# Side-chain changes in a minibinder against a bacterial thioredoxin family protein

The starting design was an 81-residue minibinder containing two helices and strand segments. It had no reliably predicted position on its target, a bacterial thioredoxin family protein.

Target sequence: MQAAEGRYVMLDFWADWCVSCHEMERFTLSDERVKARLKDVLLLKADVTANNAEDQALLRRFGLFGPPGIIFYDREGMEIDFQVIGFQSPKKFIRSLDSAIPL

Starting binder sequence: GRAVVRSREEYSQEAEKILERLLKEFEASGLSDREAKRLFRSALRKVVKAHEELFEGGKKKVEMEFPLPDGTRRLVIIERP

Modelled complex:
């Protein structure tokens, strides 16, 4: 059944000062297998670089302590009950994607 | 707000700005978690639908309205050249 509006969404909380965020981008999100798995996923970042009270409140609303934290949404905009917290290698991240976004 | 996007990546960047700004306004207005989640879900669906219309549906322009907690609405126009 595909009256669907489009794509799963990945919301990635990140900050410029976040070393693990940069490692995630450099080694995991750039990995060809990961990129292929995310081909049809809309990738969005929430920038918490300022690390001020507003950023911290936003993180708490999503159940996160800080970046990196990744939240997934289905095609209907509902939050999927699976989060990625902290750095994950490409192989581990693919397992996370399989859990959050079944094929 | 009005933006011109030439690629899916540029659209994602504009969508990030829209959603992040909305989330900060929801926090500033003191919305309950339930209402904030409802408004965010609605906003996210609009953002995803507009992406499809622009990049798979052949439209050159989409207009999105986002209700704000103060009763006003934010209009966002996204165009492809």
């Amino acid at each position: 059944m595909q009256a669907a509006e489009g794509r799963y969404v990945m919301l990635d909380f990140w900050a410029d000062w976040c070393v693990s965020c940069h490692e995630m981008e450099r080694f995991t999100l750039s990995d060809e297998r990961v990129k292929a798995r995310l081909k049809d996923v809309l990738l969005l970042k929430a920038d918490v670089t300022a690390n001020n009270a507003e950023d911290q409140a936003l993180l708490r609303r999503f159940g996160l302590f800080g970046p990196p934290g990744i939240i997934f949404y289905d095609r209907e905009g509902m939050e999927i009950d699976f989060q990625v917290i902290g750095f994950q290698s490409p192989k581990k991240f693919i397992r996370s994607l399989d859990s959050a976004i079944p094929l | 707000g009005r933006a011109v996007v030439r690629s899916r990546e540029e659209y994602s960047q504009e969508a990030e700005k829209i959603l992040e700004r909305l989330l900060k306004e929801f926090e500033a207005s003191g919305l309950s978690d339930r209402e904030a989640k409802r408004l965010f879900r609605s906003a996210l669906r609009k953002v995803v639908k507009a992406h499809e219309e622009l990049f798979e549906g052949g439209k050159k322009k989409v207009e999105m309205e986002f209700p704000l907690p103060d009763g006003t609405r934010r209009l966002v126009i996204i165009e492809r050249p």

All structures and binding effects described here were computed, not measured. Each trial mutated the best binder so far, called the reference, and was compared with it.

## Trial 1: L23→V, F40→I and K49→R

The mutations modelled were L23→V, F40→I and K49→R, and they appeared to impair binding. They shrank a hydrophobic side chain in each helix and exchanged one positive residue for another in helix 2. Neither design had a dependable pose to explain the loss, and the start remained the reference.

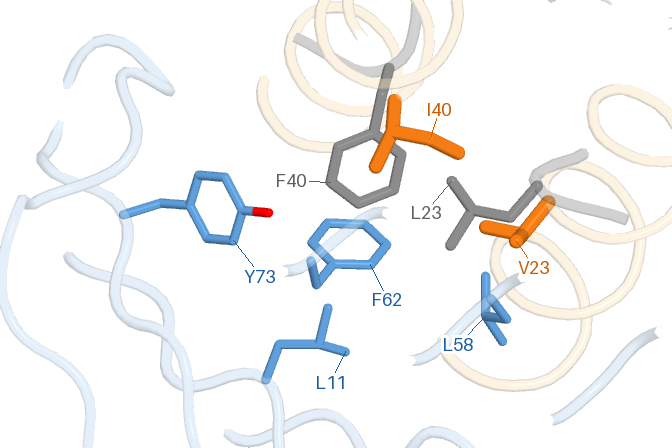
F40→I and L23→V near target L11, L58, F62 and Y73, with old side chains in gray, new ones in orange and target residues in blue. Only one of the repeated predictions is pictured each time, with dashes for its possible hydrogen bonds; the discussion ignores those that don't recur across predictions.

## Trial 2: K24→V and V48→R

Next came K24→V and V48→R, which hurt predicted binding. Helix 1 lost a positive charge and helix 2 gained one. Placement on the target stayed uncertain, and the pair was dropped.

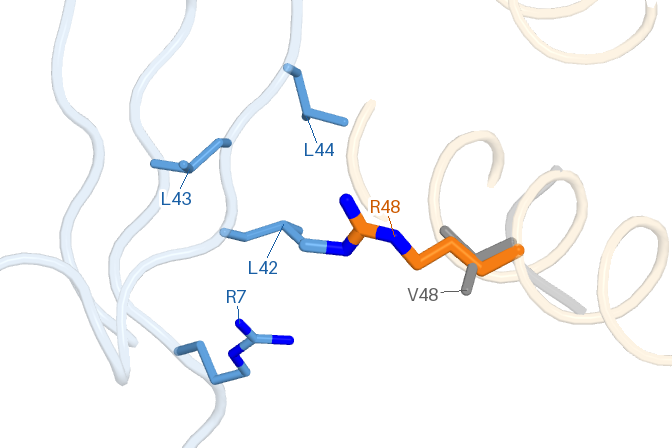
V48→R near target R7, L42, L43 and L44, with the old binder overlaid on the new pose.

## Trial 3: R41→Y and L44→F

With R41→Y and L44→F, the binder was expected to bind worse. Adding these aromatic rings to helix 2 produced no well-defined complex, and neither was kept.

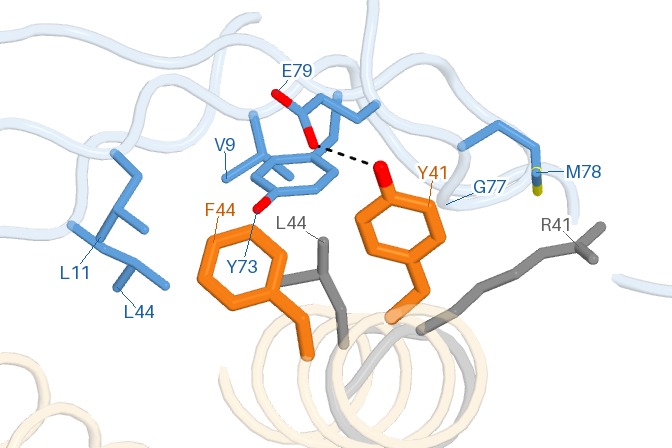
R41→Y and L44→F near target V9, L11, Y73 and M78.

## Trial 4: E52→R

The computed effect of E52→R on binding was roughly neutral. Reversing this charge in helix 2 left the pose unresolved and the reference unchanged.

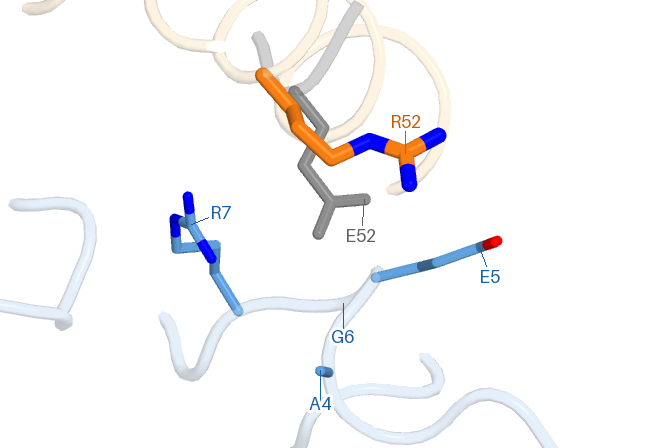
E52→R near target A4, E5, G6 and R7.

## Trial 5: E27→R and R41→D

Judged against the reference, E27→R with R41→D reduced predicted binding. Each helix had a charge reversed, but there were no trustworthy contacts to interpret. Both mutations were discarded.

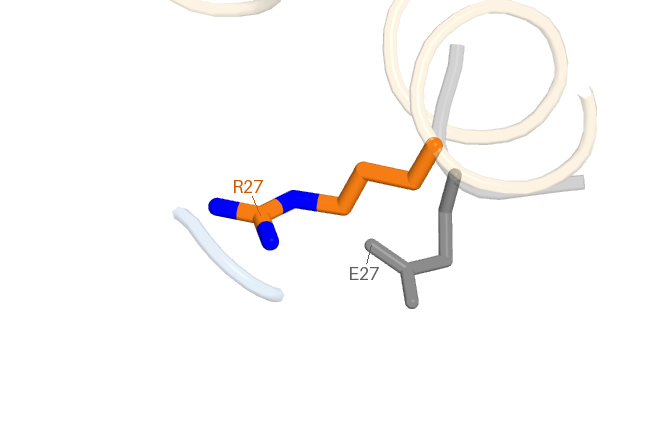
E27→R, with the old binder overlaid on the new pose and no target residue near enough to draw.

## Trial 6: A36→F

Modelled on its own, A36→F appeared to enhance binding greatly. With alanine at this helix 2 position, the binder had lacked a clear pose. Phenylalanine now lay against L58, R61 and F62 on a target helix. Its ring probably anchored the binder by covering nonpolar surface that a methyl group could not reach. This variant became the reference.

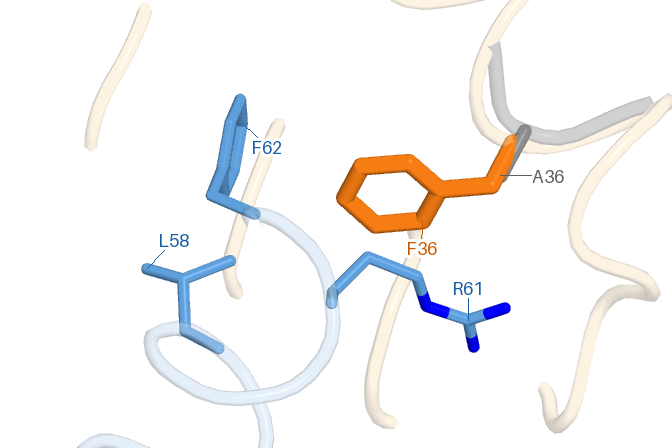
A36→F near target L58, R61 and F62.

## Trial 7: E16→Q and R41→K

The next case, E16→Q with R41→K, hurt predicted binding severely. In helix 1, Q16 kept the hydrogen bond to the backbone of target K45 but lost contact with target L44. In helix 2, K41 still touched target G77 and M78 but lacked arginine's hydrogen bond to the backbone of target E76.

Binder R8 also came near the like charge of target R7. Any of these changes could have contributed, and the pair was rejected.

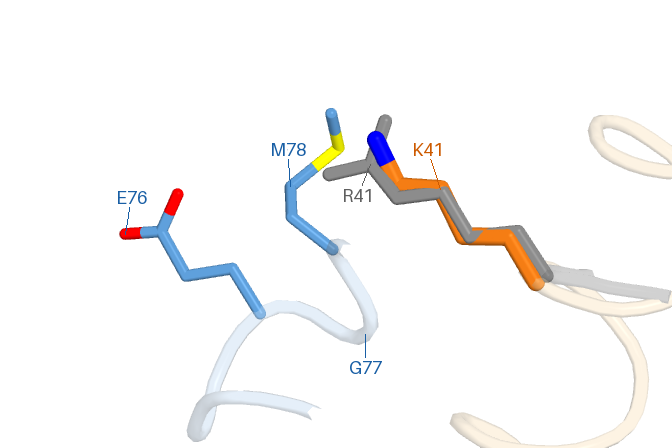
R41→K near target E76, G77 and M78.

## Trial 8: F40→L, R41→V and V48→Q

Given F40→L, R41→V and V48→Q, the binder was expected to bind far worse. F40 had touched target L11, F62 and Y73, whereas leucine reached only F62. V41 traded contacts with target E76, G77 and M78 for Y73, and residue 48 moved from target G6 and R7 to L42 and L44.

Binder E16 and R45 also lost their hydrogen bonds to the target backbone, suggesting a shift across the interface. The reference stood.

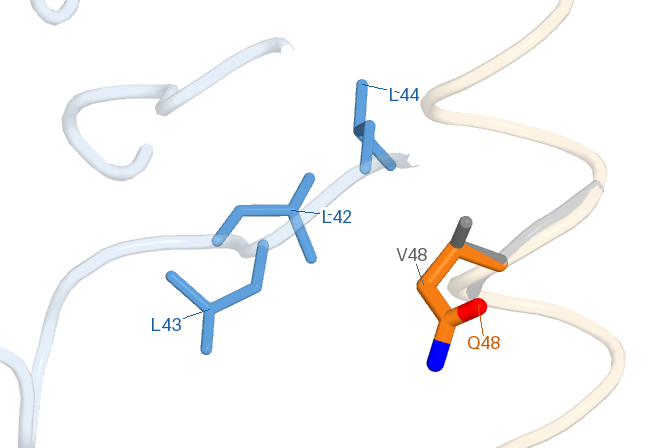
V48→Q near target L42, L43 and L44, with the old binder overlaid on the new pose.

## Trial 9: S12→A, F40→T and K61→R

The predicted effect of S12→A, F40→T and K61→R on binding was positive. Residue 12 only grazed the target strand at L42 to L44, before and after, and binder residue 61, in a strand, made no lasting contact. T40 retained only target Y73 among phenylalanine's partners.

Elsewhere, binder E20 gained a hydrogen bond to the backbone of target D47, and binder E27 reached target L58. Helix 1 may have settled better, although no single mutation could be credited. Binder R8 again approached target R7, so that proximity did not preclude a gain. All three mutations were carried forward.

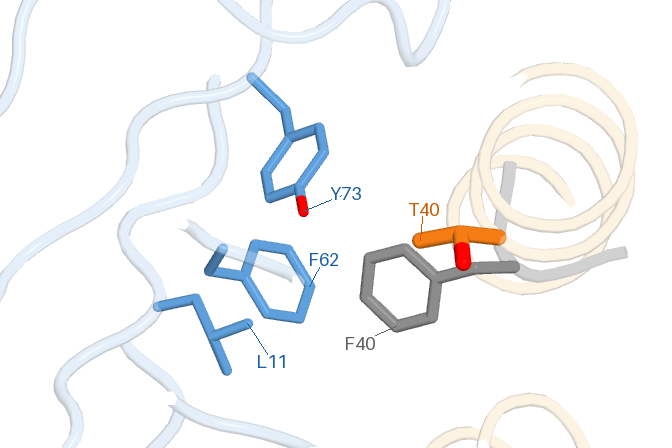
F40→T near target L11, F62 and Y73.

## Trial 10: V47→L

Relative to the new reference, V47→L reduced computed binding. Valine in helix 2 had brushed target L42, while leucine found no stable partner. Binder E52 lost its salt bridge to target R7, and binder R45 exchanged its hydrogen bond to the backbone of target E76 for a salt bridge. The larger side chain may have nudged the helix, and it was not kept.

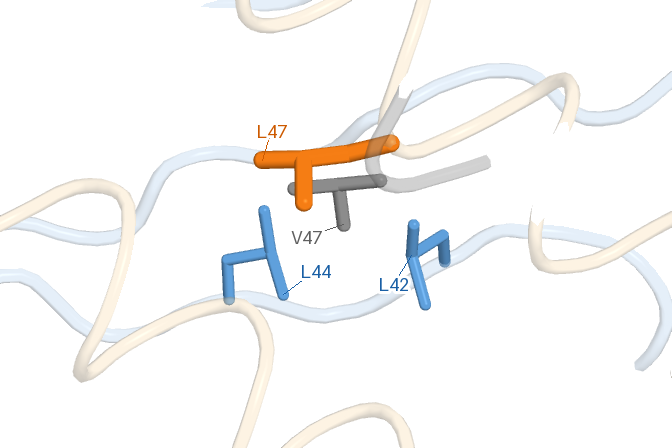
V47→L near target L42 and L44.

## Trial 11: E16→S and E20→L

When E16→S and E20→L were modelled, they appeared to enhance binding. Serine preserved the hydrogen bond to the backbone of target K45, though not the contact with target L44. Leucine gave up the hydrogen bond to target D47 but rested against both A46 and D47.

Removing negative charge near that aspartate and adding nonpolar surface plausibly outweighed the contacts that binder H51 and E52 lost with target R7. The pair entered the reference together.

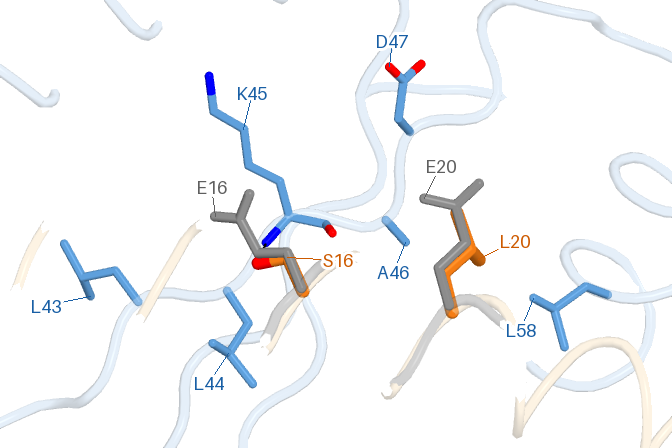
E16→S and E20→L near target L43 through D47 and L58.

## Trial 12: L19→F

Then came L19→F, which left predicted binding essentially unchanged. From helix 1, leucine had only skimmed target L11 and L44, while phenylalanine packed against both. The closer contact brought no evident benefit, and leucine stayed.

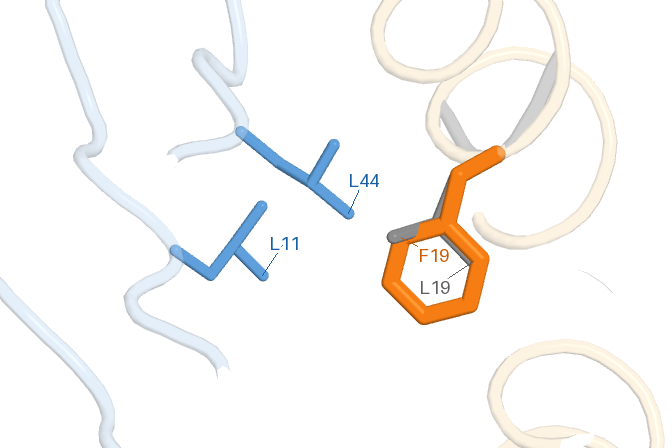
L19→F near target L11 and L44.

## Trial 13: L23→V

With L23→V alone, the binder was expected to bind about equally well. The shorter side chain kept target L58 but lost F62, and binder T40 parted from target Y73. New contacts from binder K24 and H51 to target E54 and R7, respectively, may have compensated. The reference was retained.

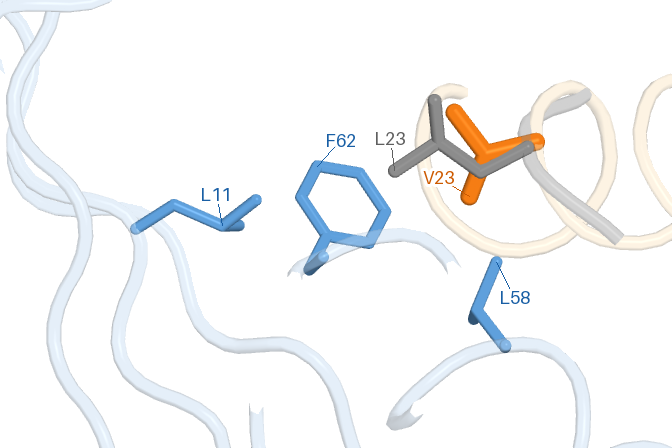
L23→V near target L11, L58 and F62.

## Trial 14: V47→L and H51→D

The modelled effect of V47→L with H51→D on binding was neutral. Residue 47 remained marginal to the interface, while D51 formed a salt bridge with target R7, which histidine had scarcely reached. That attraction might have offset the cost seen earlier for leucine, but H51→D was not tested alone. Neither was adopted.

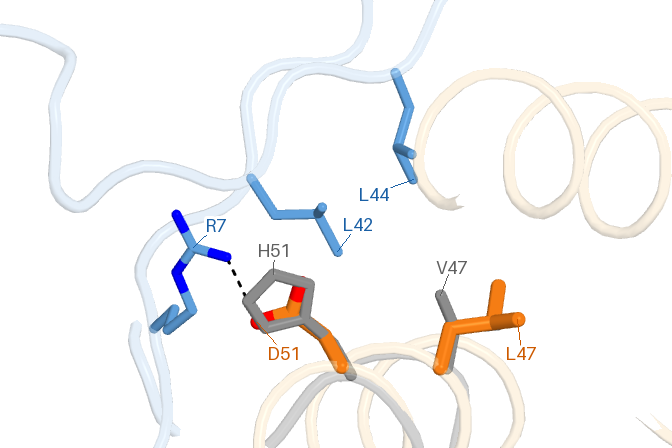
H51→D and V47→L near target R7, L42 and L44.

## Trial 15: S29→A and H51→Y

Compared with the reference, S29→A with H51→Y made little difference to predicted binding. Residue 29 in helix 1 had no persistent target contact in either form. Y51 leaned on target R7 and L42 more fully than histidine had, but the pair offered no advantage and was set aside.

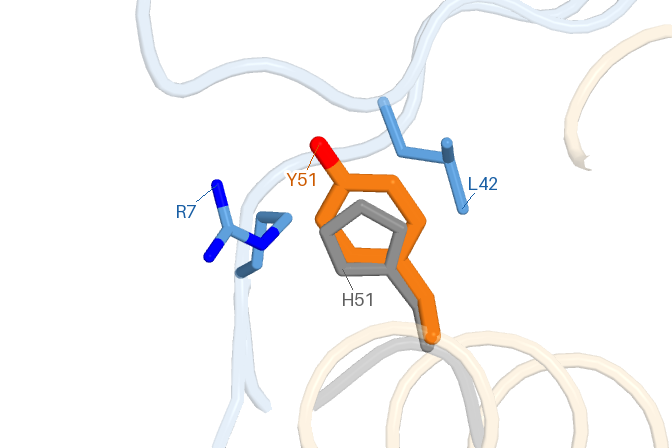
H51→Y near target R7 and L42.

## Trial 16: A15→K and V48→Y

The model carried A15→K and V48→Y, which appeared to impair binding sharply. A15 in helix 1 had hardly met target L44, whereas lysine lay against L42 and L44. Y48 touched target G6 and R7, as valine had.

Binder L23 lost target F62, and binder R45 lost its hold on target E76. Added bulk at either mutated position may have displaced the helices. Both mutations were rejected.

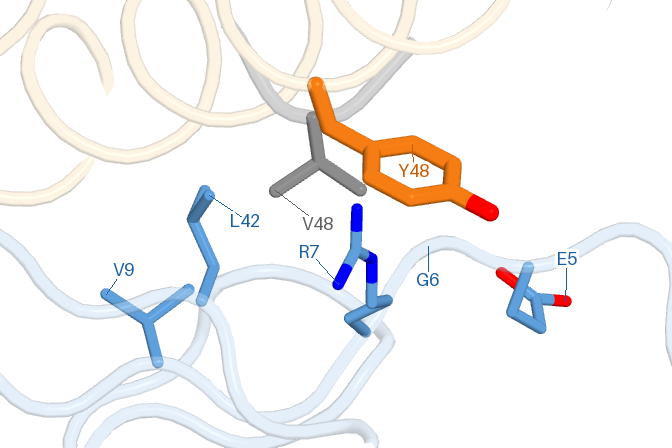
V48→Y near target E5, G6, R7, V9 and L42.

## Trial 17: R41→W

As for R41→W, it did not appreciably change predicted binding. Like arginine, tryptophan hydrogen-bonded to the backbone of target E76 and covered G77 and M78. This suggested that positive charge was dispensable when those contacts survived. Arginine remained in the reference.

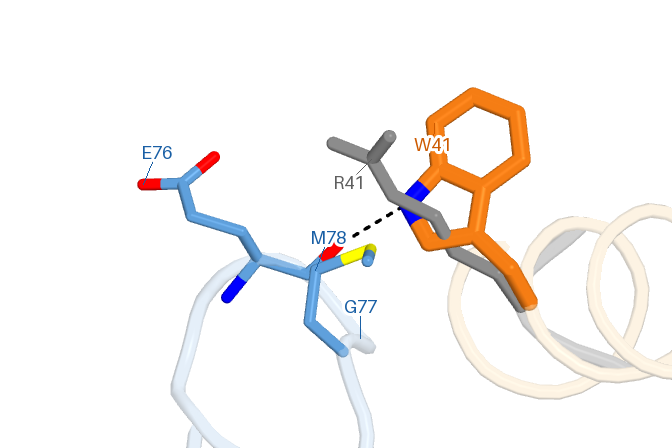
R41→W near target E76, G77 and M78.

## Trial 18: A12→I, E27→D and V47→L

With A12→I, E27→D and V47→L in place, the binder was expected to bind about as well as before. I12 made firmer contact with target L42. The shorter D27 kept the salt bridge to target R61 but lost A57 and L58, and residue 47 lost its faint contacts. Gains and losses may have balanced, and the reference did not change.

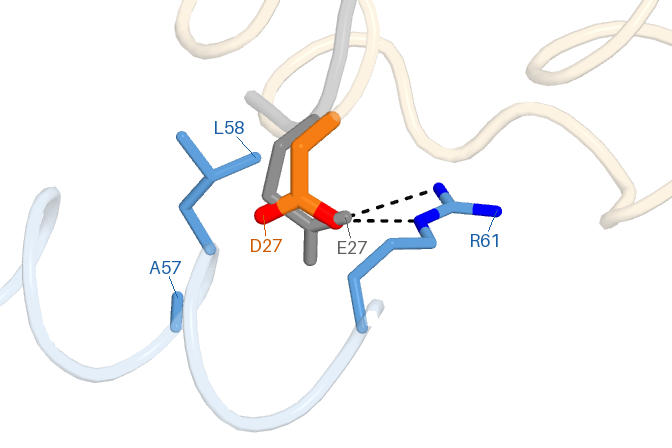
E27→D near target A57, L58 and R61.

## The resulting design and what the target wants

The best design came from trial 11 and was predicted to bind far better than the start, with a confidently modelled interface. It carried S12→A, E16→S, E20→L, A36→F, F40→T and K61→R.

Final binder sequence: GRAVVRSREEYAQEASKILLRLLKEFEASGLSDREFKRLTRSALRKVVKAHEELFEGGKKRVEMEFPLPDGTRRLVIIERP

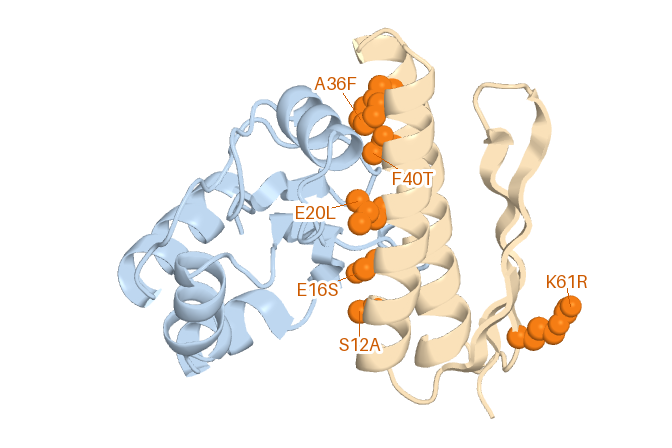
The whole final complex, with the target in pale blue, the binder in pale orange and side chains that differ from the start as orange spheres.

Above all, the predictions favored a large hydrophobic side chain, here phenylalanine, at binder position 36 against target L58, R61 and F62. Around it, binder position 23 accepted leucine or valine. Charges were complementary nearby: binder E27 and D33 paired with target R61, and binder K24 with target D55.

Along target K45 to D47, the favored combination was a small polar residue at binder position 16 and leucine at 20. Binder T40 and L44 met target Y73, and position 40 did not require a ring. At the target's E76 to M78 loop, binder R45 and either arginine or tryptophan at 41 supplied hydrogen bonds to the backbone. Binder V48 and E52 engaged target R7 through packing and charge.

The predictions argued against V47→L on its own. Designs with a larger residue at binder position 48, or with tyrosine, aspartate, lysine or valine at 41, also fared worse, although each carried other mutations. Extra contact at binder positions 19 and 51 brought no net gain. Overall, the models favored an aromatic anchor ringed by matching charges, with hydrogen bonds to the target backbone from both helices and compact side chains at 47 and 48.